Mutating a minibinder against an HsdR N-terminal domain

The binder covers a surface where helices, strands and loops of its target meet. Its first helix lies across a mixed patch of nonpolar and polar side chains, while its second helix and the following loop face neighboring target loops. The target is a type I restriction enzyme HsdR N-terminal domain-containing protein from Saprospiraceae, possibly just one domain of it. All structures and binding effects here come from computation, with none measured.

Target sequence: MISLQHIDLLSLQSGLKYGKDENGIAVVFDRVRRKNVRATPEEIVRQLWIIYFLENLKLNPKLIAVERSFMIQGRQRRFDLVIFDKTAKPVLLAEFKAPEVKVTQLTFDQIGHYNMELRVPYALVSNGSQHYCFVIDDEKRGFEFLTEIPLSPRNGT

Starting 90-residue binder: SKREERYRKLVLQVLELEVDEAYQRAKKMKKEEAEKMLKEVEEEKERMKRRLRELDNYPPEFIEKLVKDVVKVFDRYIEKIKEEIEKKPN

Co-folded model of the target and the binder:
Amino acid sequence: MISLQHIDLLSLQSGLKYGKDENGIAVVFDRVRRKNVRATPEEIVRQLWIIYFLENLKLNPKLIAVERSFMIQGRQRRFDLVIFDKTAKPVLLAEFKAPEVKVTQLTFDQIGHYNMELRVPYALVSNGSQHYCFVIDDEKRGFEFLTEIPLSPRNGT
Amino acid sequence: SKREERYRKLVLQVLELEVDEAYQRAKKMKKEEAEKMLKEVEEEKERMKRRLRELDNYPPEFIEKLVKDVVKVFDRYIEKIKEEIEKKPN
């Protein structure tokens, strides 16, 4: 497995906008959904990735969806984050884990299966300190790990 | 290292938010519900210790030091939750 070693996601922690709701429960601001959401461990990893996508990769926030569902074999499957191209086709599926949760081969096999079923070329899995991006290889019915996230804004903004 | 320090900061900050949430919820619960939550927090403490020790991308001595810090945070909040339970009517 080849990780995205060059991405120091945790250096982006200062960009997180924490708060508390009316019951004193911790929340974090979500720039895609434009609202405060409960600050769970996985949510914090997701929000670090949103900062990275918007600030480092300069992606359009309108092309990012959070907690998006798709029909797969007659059942709904919800993904932590989905990135679309300008034609509204999904191009990347992402799954996030809490920082203390090890990223395993089983995780890659499961998301890769969904990528093949939905014809989505890229997948990202991260626990905040280990990150893996891979592309679906339809010919071999497998996937190849990438050394970079192959997304760019191509929007001129 | 900076990488280790940033990871430690994230883990402890996220844990603090989670156990504080459990504490805030316990303040509003009936005694029996709060006792169930306390048991769940104690179980999560043991699960988190195991998960950290299963990681292979940090030196073992760093992980053990982090586990000690994690246990301190859990124990502080477990005590706070126990105090709230004692205040509740039977």

Each step mutates the parent, meaning the best design so far, and is compared with it.

We begin with p.Tyr7Phe, p.Arg51Lys and p.Tyr58Asn, a variant that in simulations of the complex is predicted to bind far less favorably than the parent. Binder Phe7 still packs against target Leu10, Pro99 and Ser129, but has no hydroxyl to bond with the Pro99 backbone. Lys51 keeps the contact with target Glu100. In the binder's loop, Asn58 loses the tyrosine's contact with target Ser129, and neighboring Asn57 loses its hydrogen bond there. Either site could be responsible.

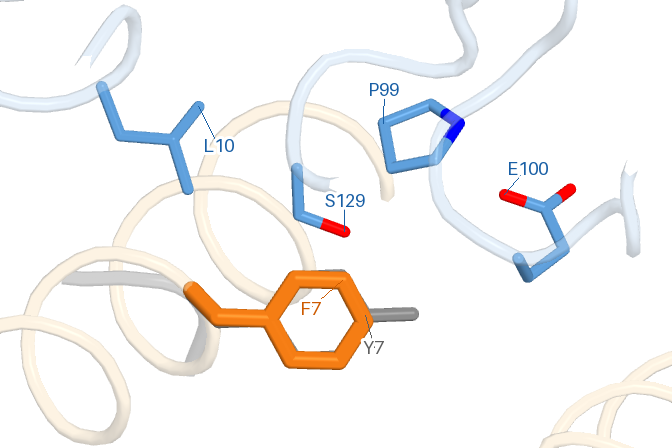
The p.Tyr7Phe site with target Leu10, Pro99, Glu100 and Ser129, with the old side chain gray, the new one orange and target residues blue. Each close-up shows one of several predicted models, with close polar atoms joined by dashes; some don't hold up in repeat predictions, and the text doesn't count them.

Versus the parent, the combination of p.Arg25Lys, p.Leu52Arg and p.Glu54Phe is predicted to bind much worse. In the parent, binder Arg25 sits near the like charge of target Arg38, Leu52 packs against target Glu100, and Glu54 grazes target Lys102. The variant has no reliable placement on the target, so there are no new contacts to interpret.

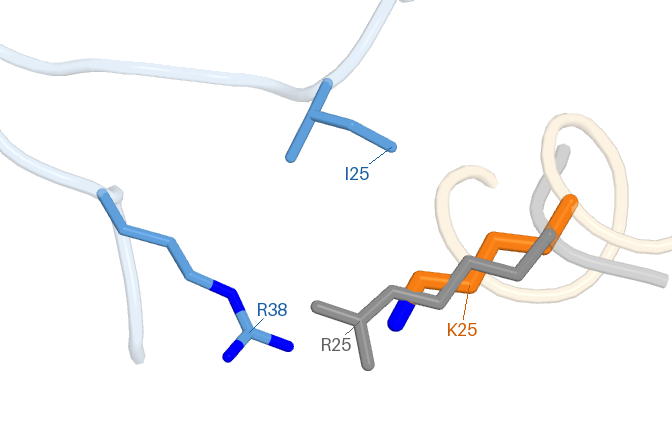
The p.Arg25Lys site with target Ile25 and Arg38.

Next the binder is altered by p.Arg6Gln, p.Leu52Trp and p.Asp56Gly, and its modelled grip loosens greatly. Binder Gln6 gives up the arginine's salt bridge to target Asp8 but adds a hydrogen bond to target Gln13. Trp52 still lies against target Glu100, while Gly56 has no carboxylate to pair with target Lys102. Lost charge pairs, extra bulk or a floppier loop could each contribute.

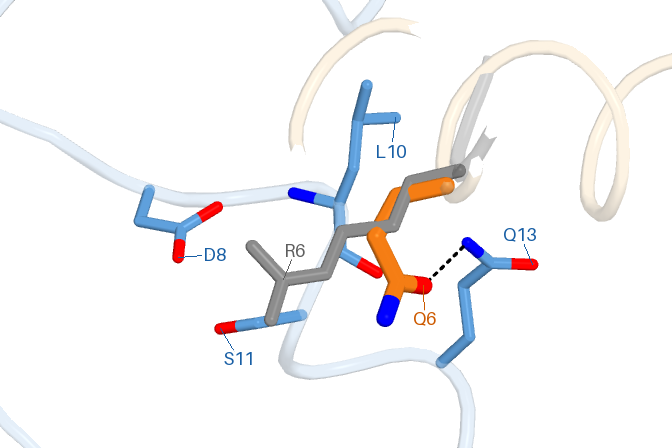
The p.Arg6Gln site with target Asp8, Leu10, Ser11 and Gln13.

The p.Tyr58Asn variant, now with no other mutation, shows much poorer predicted binding. Binder position 58 again loses target Ser129, as does the hydrogen bond from Asn57, and Leu55 comes away from target Glu100. The ring seems to support the surrounding loop. This mutation alone could account for the first step's result.

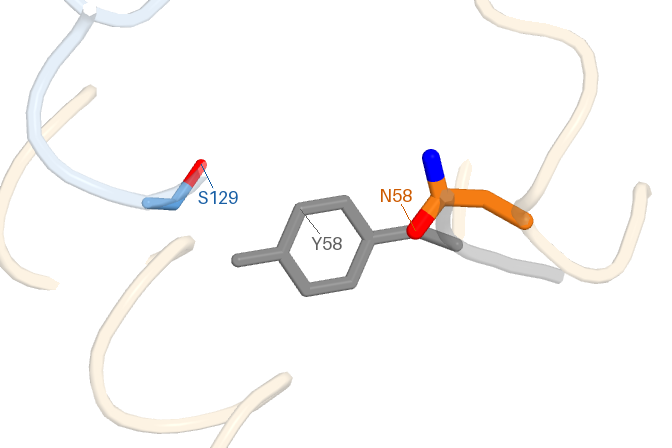
The p.Tyr58Asn site with target Ser129.

Given p.Met48Thr, the model would expect essentially unaltered binding. Met48, in the binder's second helix, packs against target Glu100, which the shorter threonine only brushes. Binder Leu55 also leaves Glu100, and Asp20 loses its salt bridge to target Lys20. These contacts appear dispensable, but with no gain the parent stays.

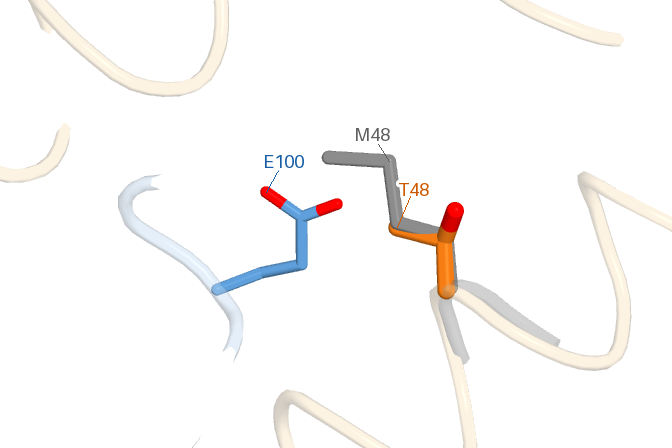
The p.Met48Thr site with target Glu100.

Together, p.Tyr7Val, p.Leu10Asn and p.Asn57Gln sharply weaken predicted binding. No dependable complex emerges. In the parent, binder Tyr7 and Leu10 both cover target Pro99, and Asn57 bonds to target Ser129. Shrinking the first and making the second polar plausibly strips away nonpolar packing, though the three effects cannot be separated.

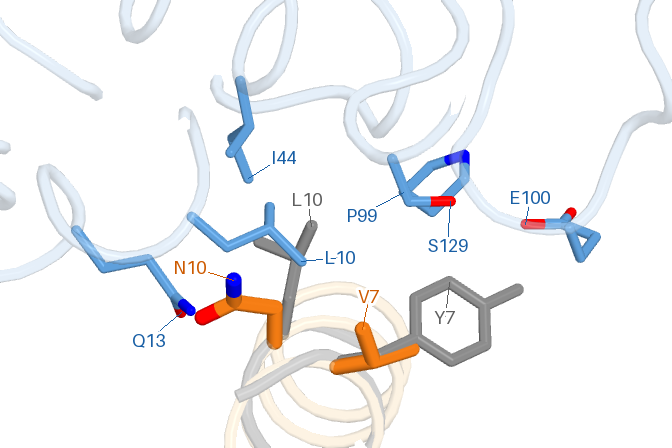
The p.Leu10Asn and p.Tyr7Val sites, laid onto the parent's pose, with target Leu10, Gln13, Ile44, Pro99, Glu100 and Ser129.

In simulations, the p.Arg51Tyr variant is predicted to bind far less favorably than the parent. Binder Arg51 lies against target Glu100, where a flexible, positive side chain suits the acidic neighbor. A rigid, neutral ring may fit poorly there, but the variant's position on the target is too uncertain to confirm that.

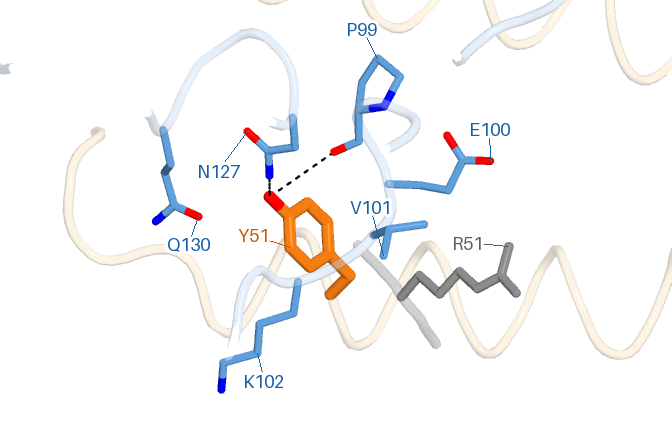
The p.Arg51Tyr site with target Pro99, Glu100, Val101, Lys102, Asn127 and Gln130.

Versus the parent, p.Tyr58Ser is computed to bind much worse. Serine keeps a hydroxyl but makes no lasting target contact. As with asparagine, binder Asn57 loses target Ser129 and Leu55 loses target Glu100, and a new contact between binder Arg3 and target Asp8 does not compensate. Both results suggest that position 58 needs the ring's size and reach.

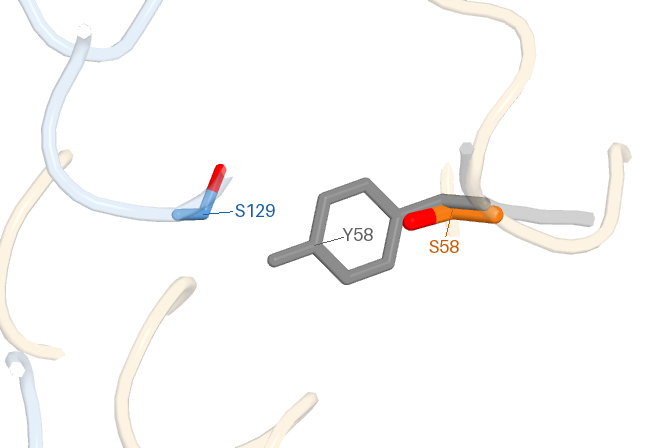
The p.Tyr58Ser site with target Ser129.

The binder is then altered by p.Val14Thr, which leaves its predicted grip about as it was. Threonine has nearly valine's shape and packs against the same target residues, Pro41 and Ile44. This nonpolar patch apparently tolerates a hydroxyl without rewarding it, and Val14 stays.

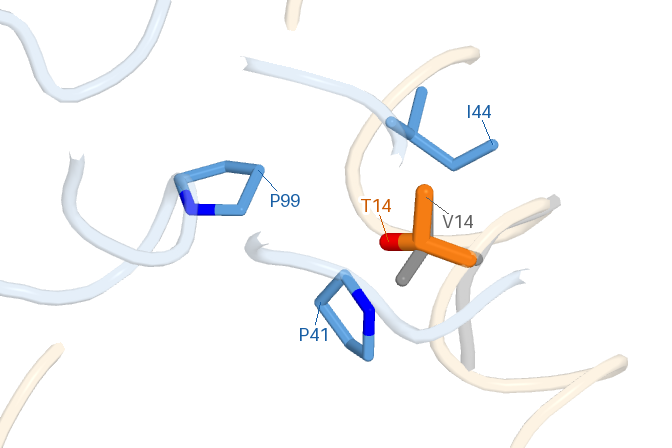
The p.Val14Thr site with target Pro41, Ile44 and Pro99.

The p.Arg6Gln variant, this time on its own, shows better predicted binding. Binder Gln6 loses the salt bridge to target Asp8 and the packing against Ser11, but keeps the backbone hydrogen bond with target Gln13 and adds another bond to that residue. Binder Leu10 also gains a backbone hydrogen bond with target Gln13 and reaches target Leu48. The shorter, neutral side chain may let the helix settle more snugly. This becomes the parent, and points to p.Leu52Trp or p.Asp56Gly as the trouble in the third step.

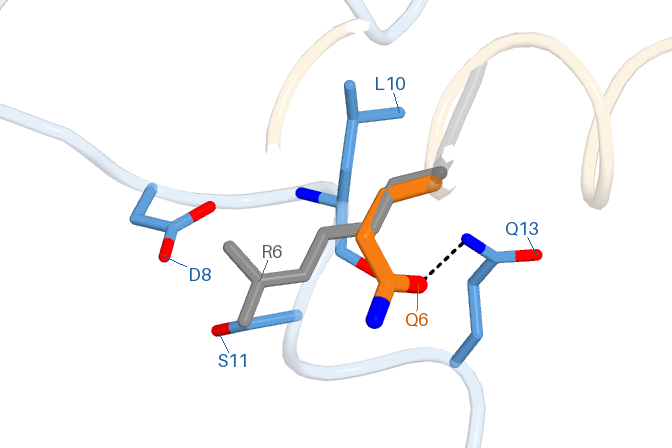
The p.Arg6Gln site with target Asp8, Leu10, Ser11 and Gln13.

Given p.Tyr7Lys, the model would expect greatly diminished binding. Binder Lys7 still bonds to the backbone of target Pro99, adds a bond to Ser129 and touches target Leu10, but loses the ring's packing against Pro99 and Ser129. Hydrogen bonds alone evidently do not replace tyrosine, and holding a charge inside the interface may cost something too.

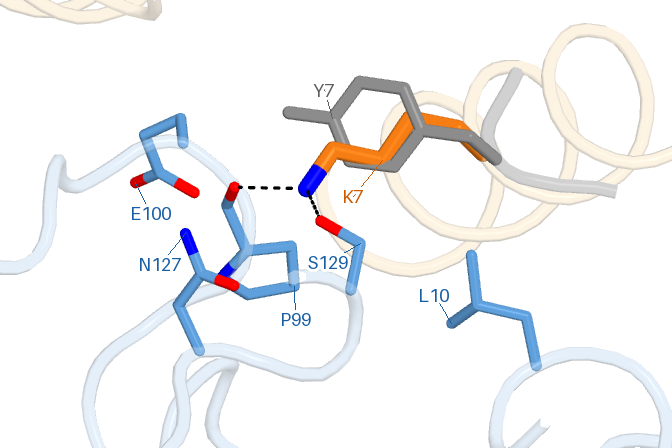
The p.Tyr7Lys site with target Leu10, Pro99, Glu100, Asn127 and Ser129.

Combining p.Tyr7Trp, p.Gln13Tyr and p.Glu21Trp greatly weakens modelled binding. Binder Trp7 keeps the bond to target Pro99 but no longer packs against it, and Tyr13 meets target Tyr18 as the glutamine did. Trp21 trades a salt bridge with target Arg38 for packing, while binder Glu18 takes over the charge pair. Binder Gln6 and Leu10 lose their backbone bonds with target Gln13, and Leu10 leaves target Leu48, suggesting that the added bulk unseats the helix.

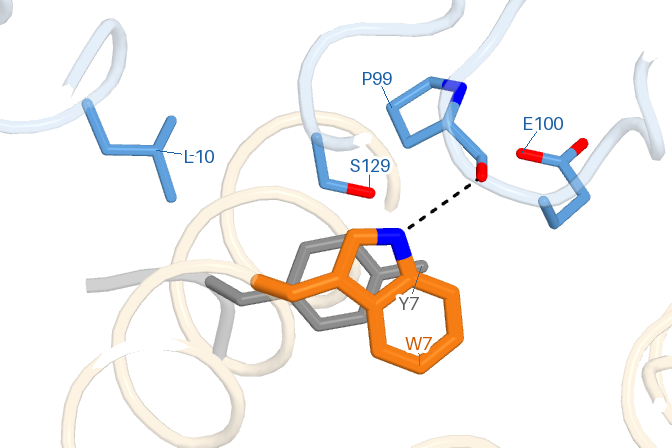
The p.Tyr7Trp site with target Leu10, Pro99, Glu100 and Ser129.

In simulations, the variant carrying p.Tyr7Trp, p.Asp56Glu and p.Tyr58Phe is predicted to bind less favorably than the parent. Binder Trp7 again bonds to target Pro99 without packing on it. Glu56 keeps the salt bridge to target Lys102 but drops a hydrogen bond to Gln130, and Phe58 rests against target Ser129 without the bond that tyrosine makes in this parent. Binder Leu10 and Arg51 also lose contacts. The decline is milder than with asparagine or serine at 58, consistent with a useful ring, though nothing here is isolated.

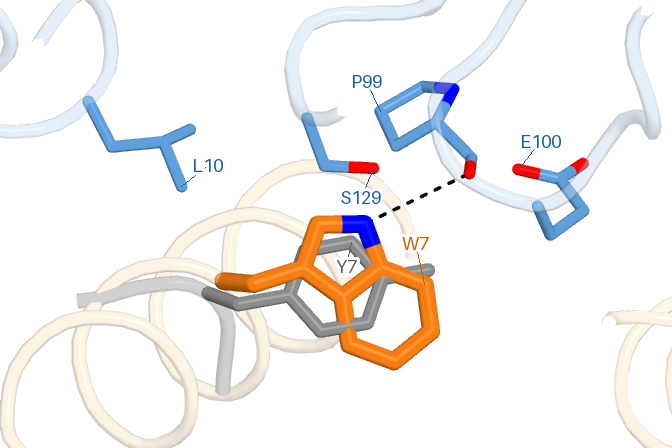
The p.Tyr7Trp site with target Leu10, Pro99, Glu100 and Ser129.

Versus the parent, p.Lys28Ile is predicted to bind about equally well. Binder Lys28 only skims target Asn23, and isoleucine makes no persistent contact. There seems little to lose at this edge of the interface, and the lysine is kept.

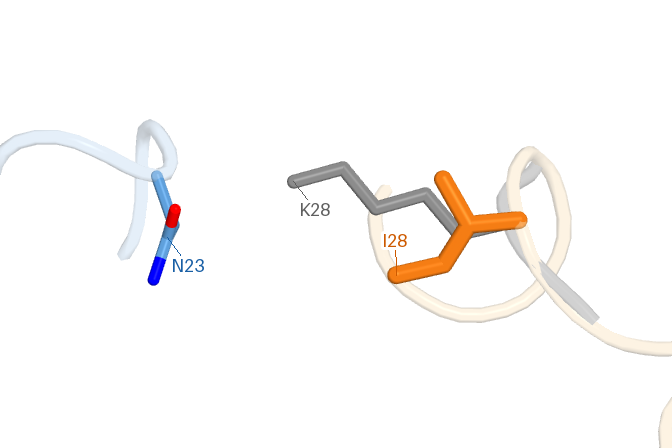
The p.Lys28Ile site with target Asn23.

The binder is next altered by p.Gln6Arg, p.Glu18Ala and p.Leu55Lys, and its computed grip loosens greatly. Binder Arg6 recovers the salt bridge to target Asp8, while Leu10 loses its backbone bond with target Gln13, reversing the earlier gain. Ala18 falls short of target Pro41. Lys55 gives up leucine's packing against target Lys102 and merely grazes the nearby loops, and Asn57 loses its bond to target Ser129. The reversion probably explains part of the loss, with the other mutations' shares unknown.

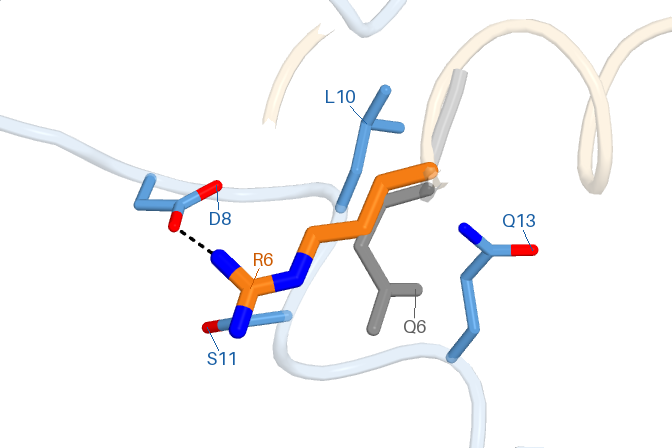
The p.Gln6Arg site with target Asp8, Leu10, Ser11 and Gln13.

The p.Gln24Asn variant shows essentially unchanged predicted binding. Binder Gln24 makes only glancing contact with target Gly24 and Ile25, and the shorter amide has no steady partner. So light a contact probably contributes little, and the parent stands.

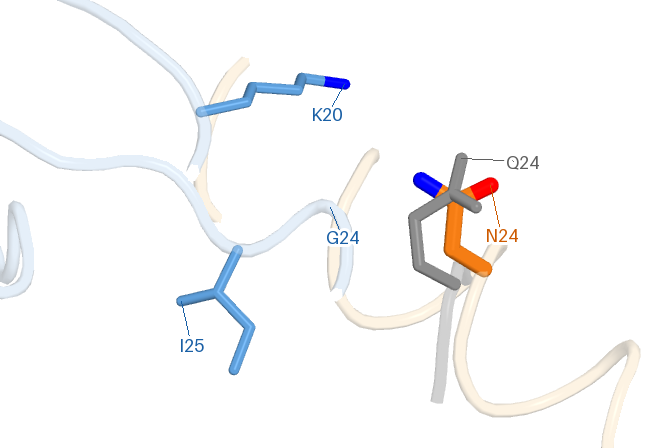
The p.Gln24Asn site with target Lys20, Gly24 and Ile25.

Given p.Lys9Glu, p.Glu21Arg and p.Asp56Glu, the model would expect roughly unaltered binding. Binder position 9 hardly reaches target Gln13 with either charge, and Glu56 retains the salt bridge to target Lys102. Arg21 replaces a salt bridge to target Arg38 with a like-charge approach, yet packs against both Arg38 and Ile25. Packing, including a new contact between binder Gln24 and target Ile25, may offset the repulsion. None of these mutations is carried forward.

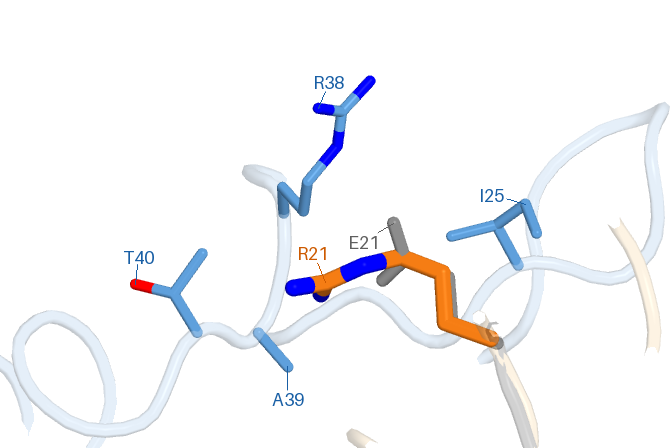
The p.Glu21Arg site with target Ile25, Arg38, Ala39 and Thr40.

Together, p.Leu17Phe, p.Glu18Trp and p.Met48Val improve predicted binding. Binder Phe17 keeps the leucine's contacts with target Tyr18 and Ala26 and extends to Ala39 and Ile44. Trp18 offers target Pro41 a broad ring in place of an acidic side chain, and Val48 still packs against target Glu100. Binder Val14 now reaches target Pro99, Gln24 packs against Ile25 and Lys28 bonds to Asn23, although Asp20 loses its salt bridge to target Lys20. Fuller coverage of the nonpolar patch is the likely explanation, but no mutation can be credited individually. All three are kept.

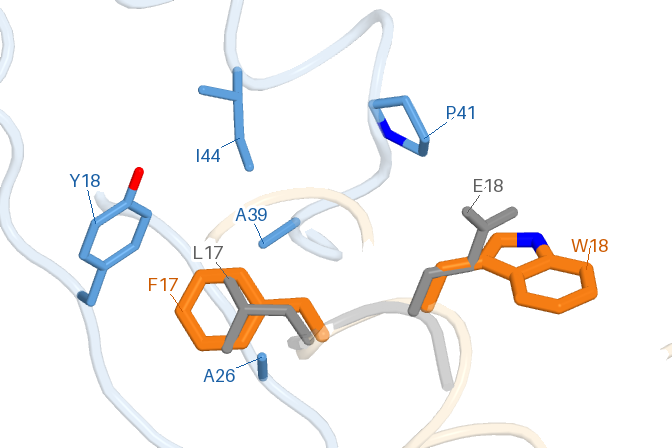
The p.Leu17Phe and p.Glu18Trp sites with target Tyr18, Ala26, Ala39, Pro41 and Ile44.

The best design therefore carries p.Arg6Gln, p.Leu17Phe, p.Glu18Trp and p.Met48Val. It is predicted to bind far better than the starting binder, with a confidently modelled interface.

Final sequence: SKREEQYRKLVLQVLEFWVDEAYQRAKKMKKEEAEKMLKEVEEEKERVKRRLRELDNYPPEFIEKLVKDVVKVFDRYIEKIKEEIEKKPN

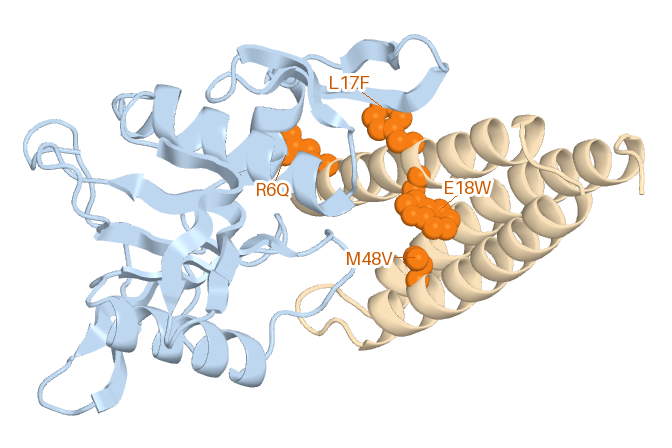
The whole final complex, with the target pale blue, the binder pale orange and side chains that differ from the start as orange spheres.

For this target, the predictions favor a first helix that combines nonpolar packing with well-placed hydrogen bonds. Binder position 6 prefers glutamine, bonding to target Gln13, over arginine. Tyrosine at 7 both covers target Pro99 and bonds to its backbone, and every variant replacing it fares worse, though only lysine is tested alone. Leu10 and a valine-sized residue at 14 continue the packing, and aromatics at 17 and 18, introduced together, suit the patch around target Tyr18, Pro41 and Ile44.

On the other side, the predictions favor binder Arg51 beside target Glu100 and Tyr58 against target Ser129, with Asn57 bonding alongside. Leu52, Leu55 and an acidic residue at 56 facing target Lys102 are worth keeping, on weaker evidence from combined mutations. Binder positions 24, 28 and 48 tolerate the substitutions tried. The changes to avoid are lysine at 7, tyrosine at 51 and small polar residues at 58, and a salt bridge should not be assumed to outweigh a close fit.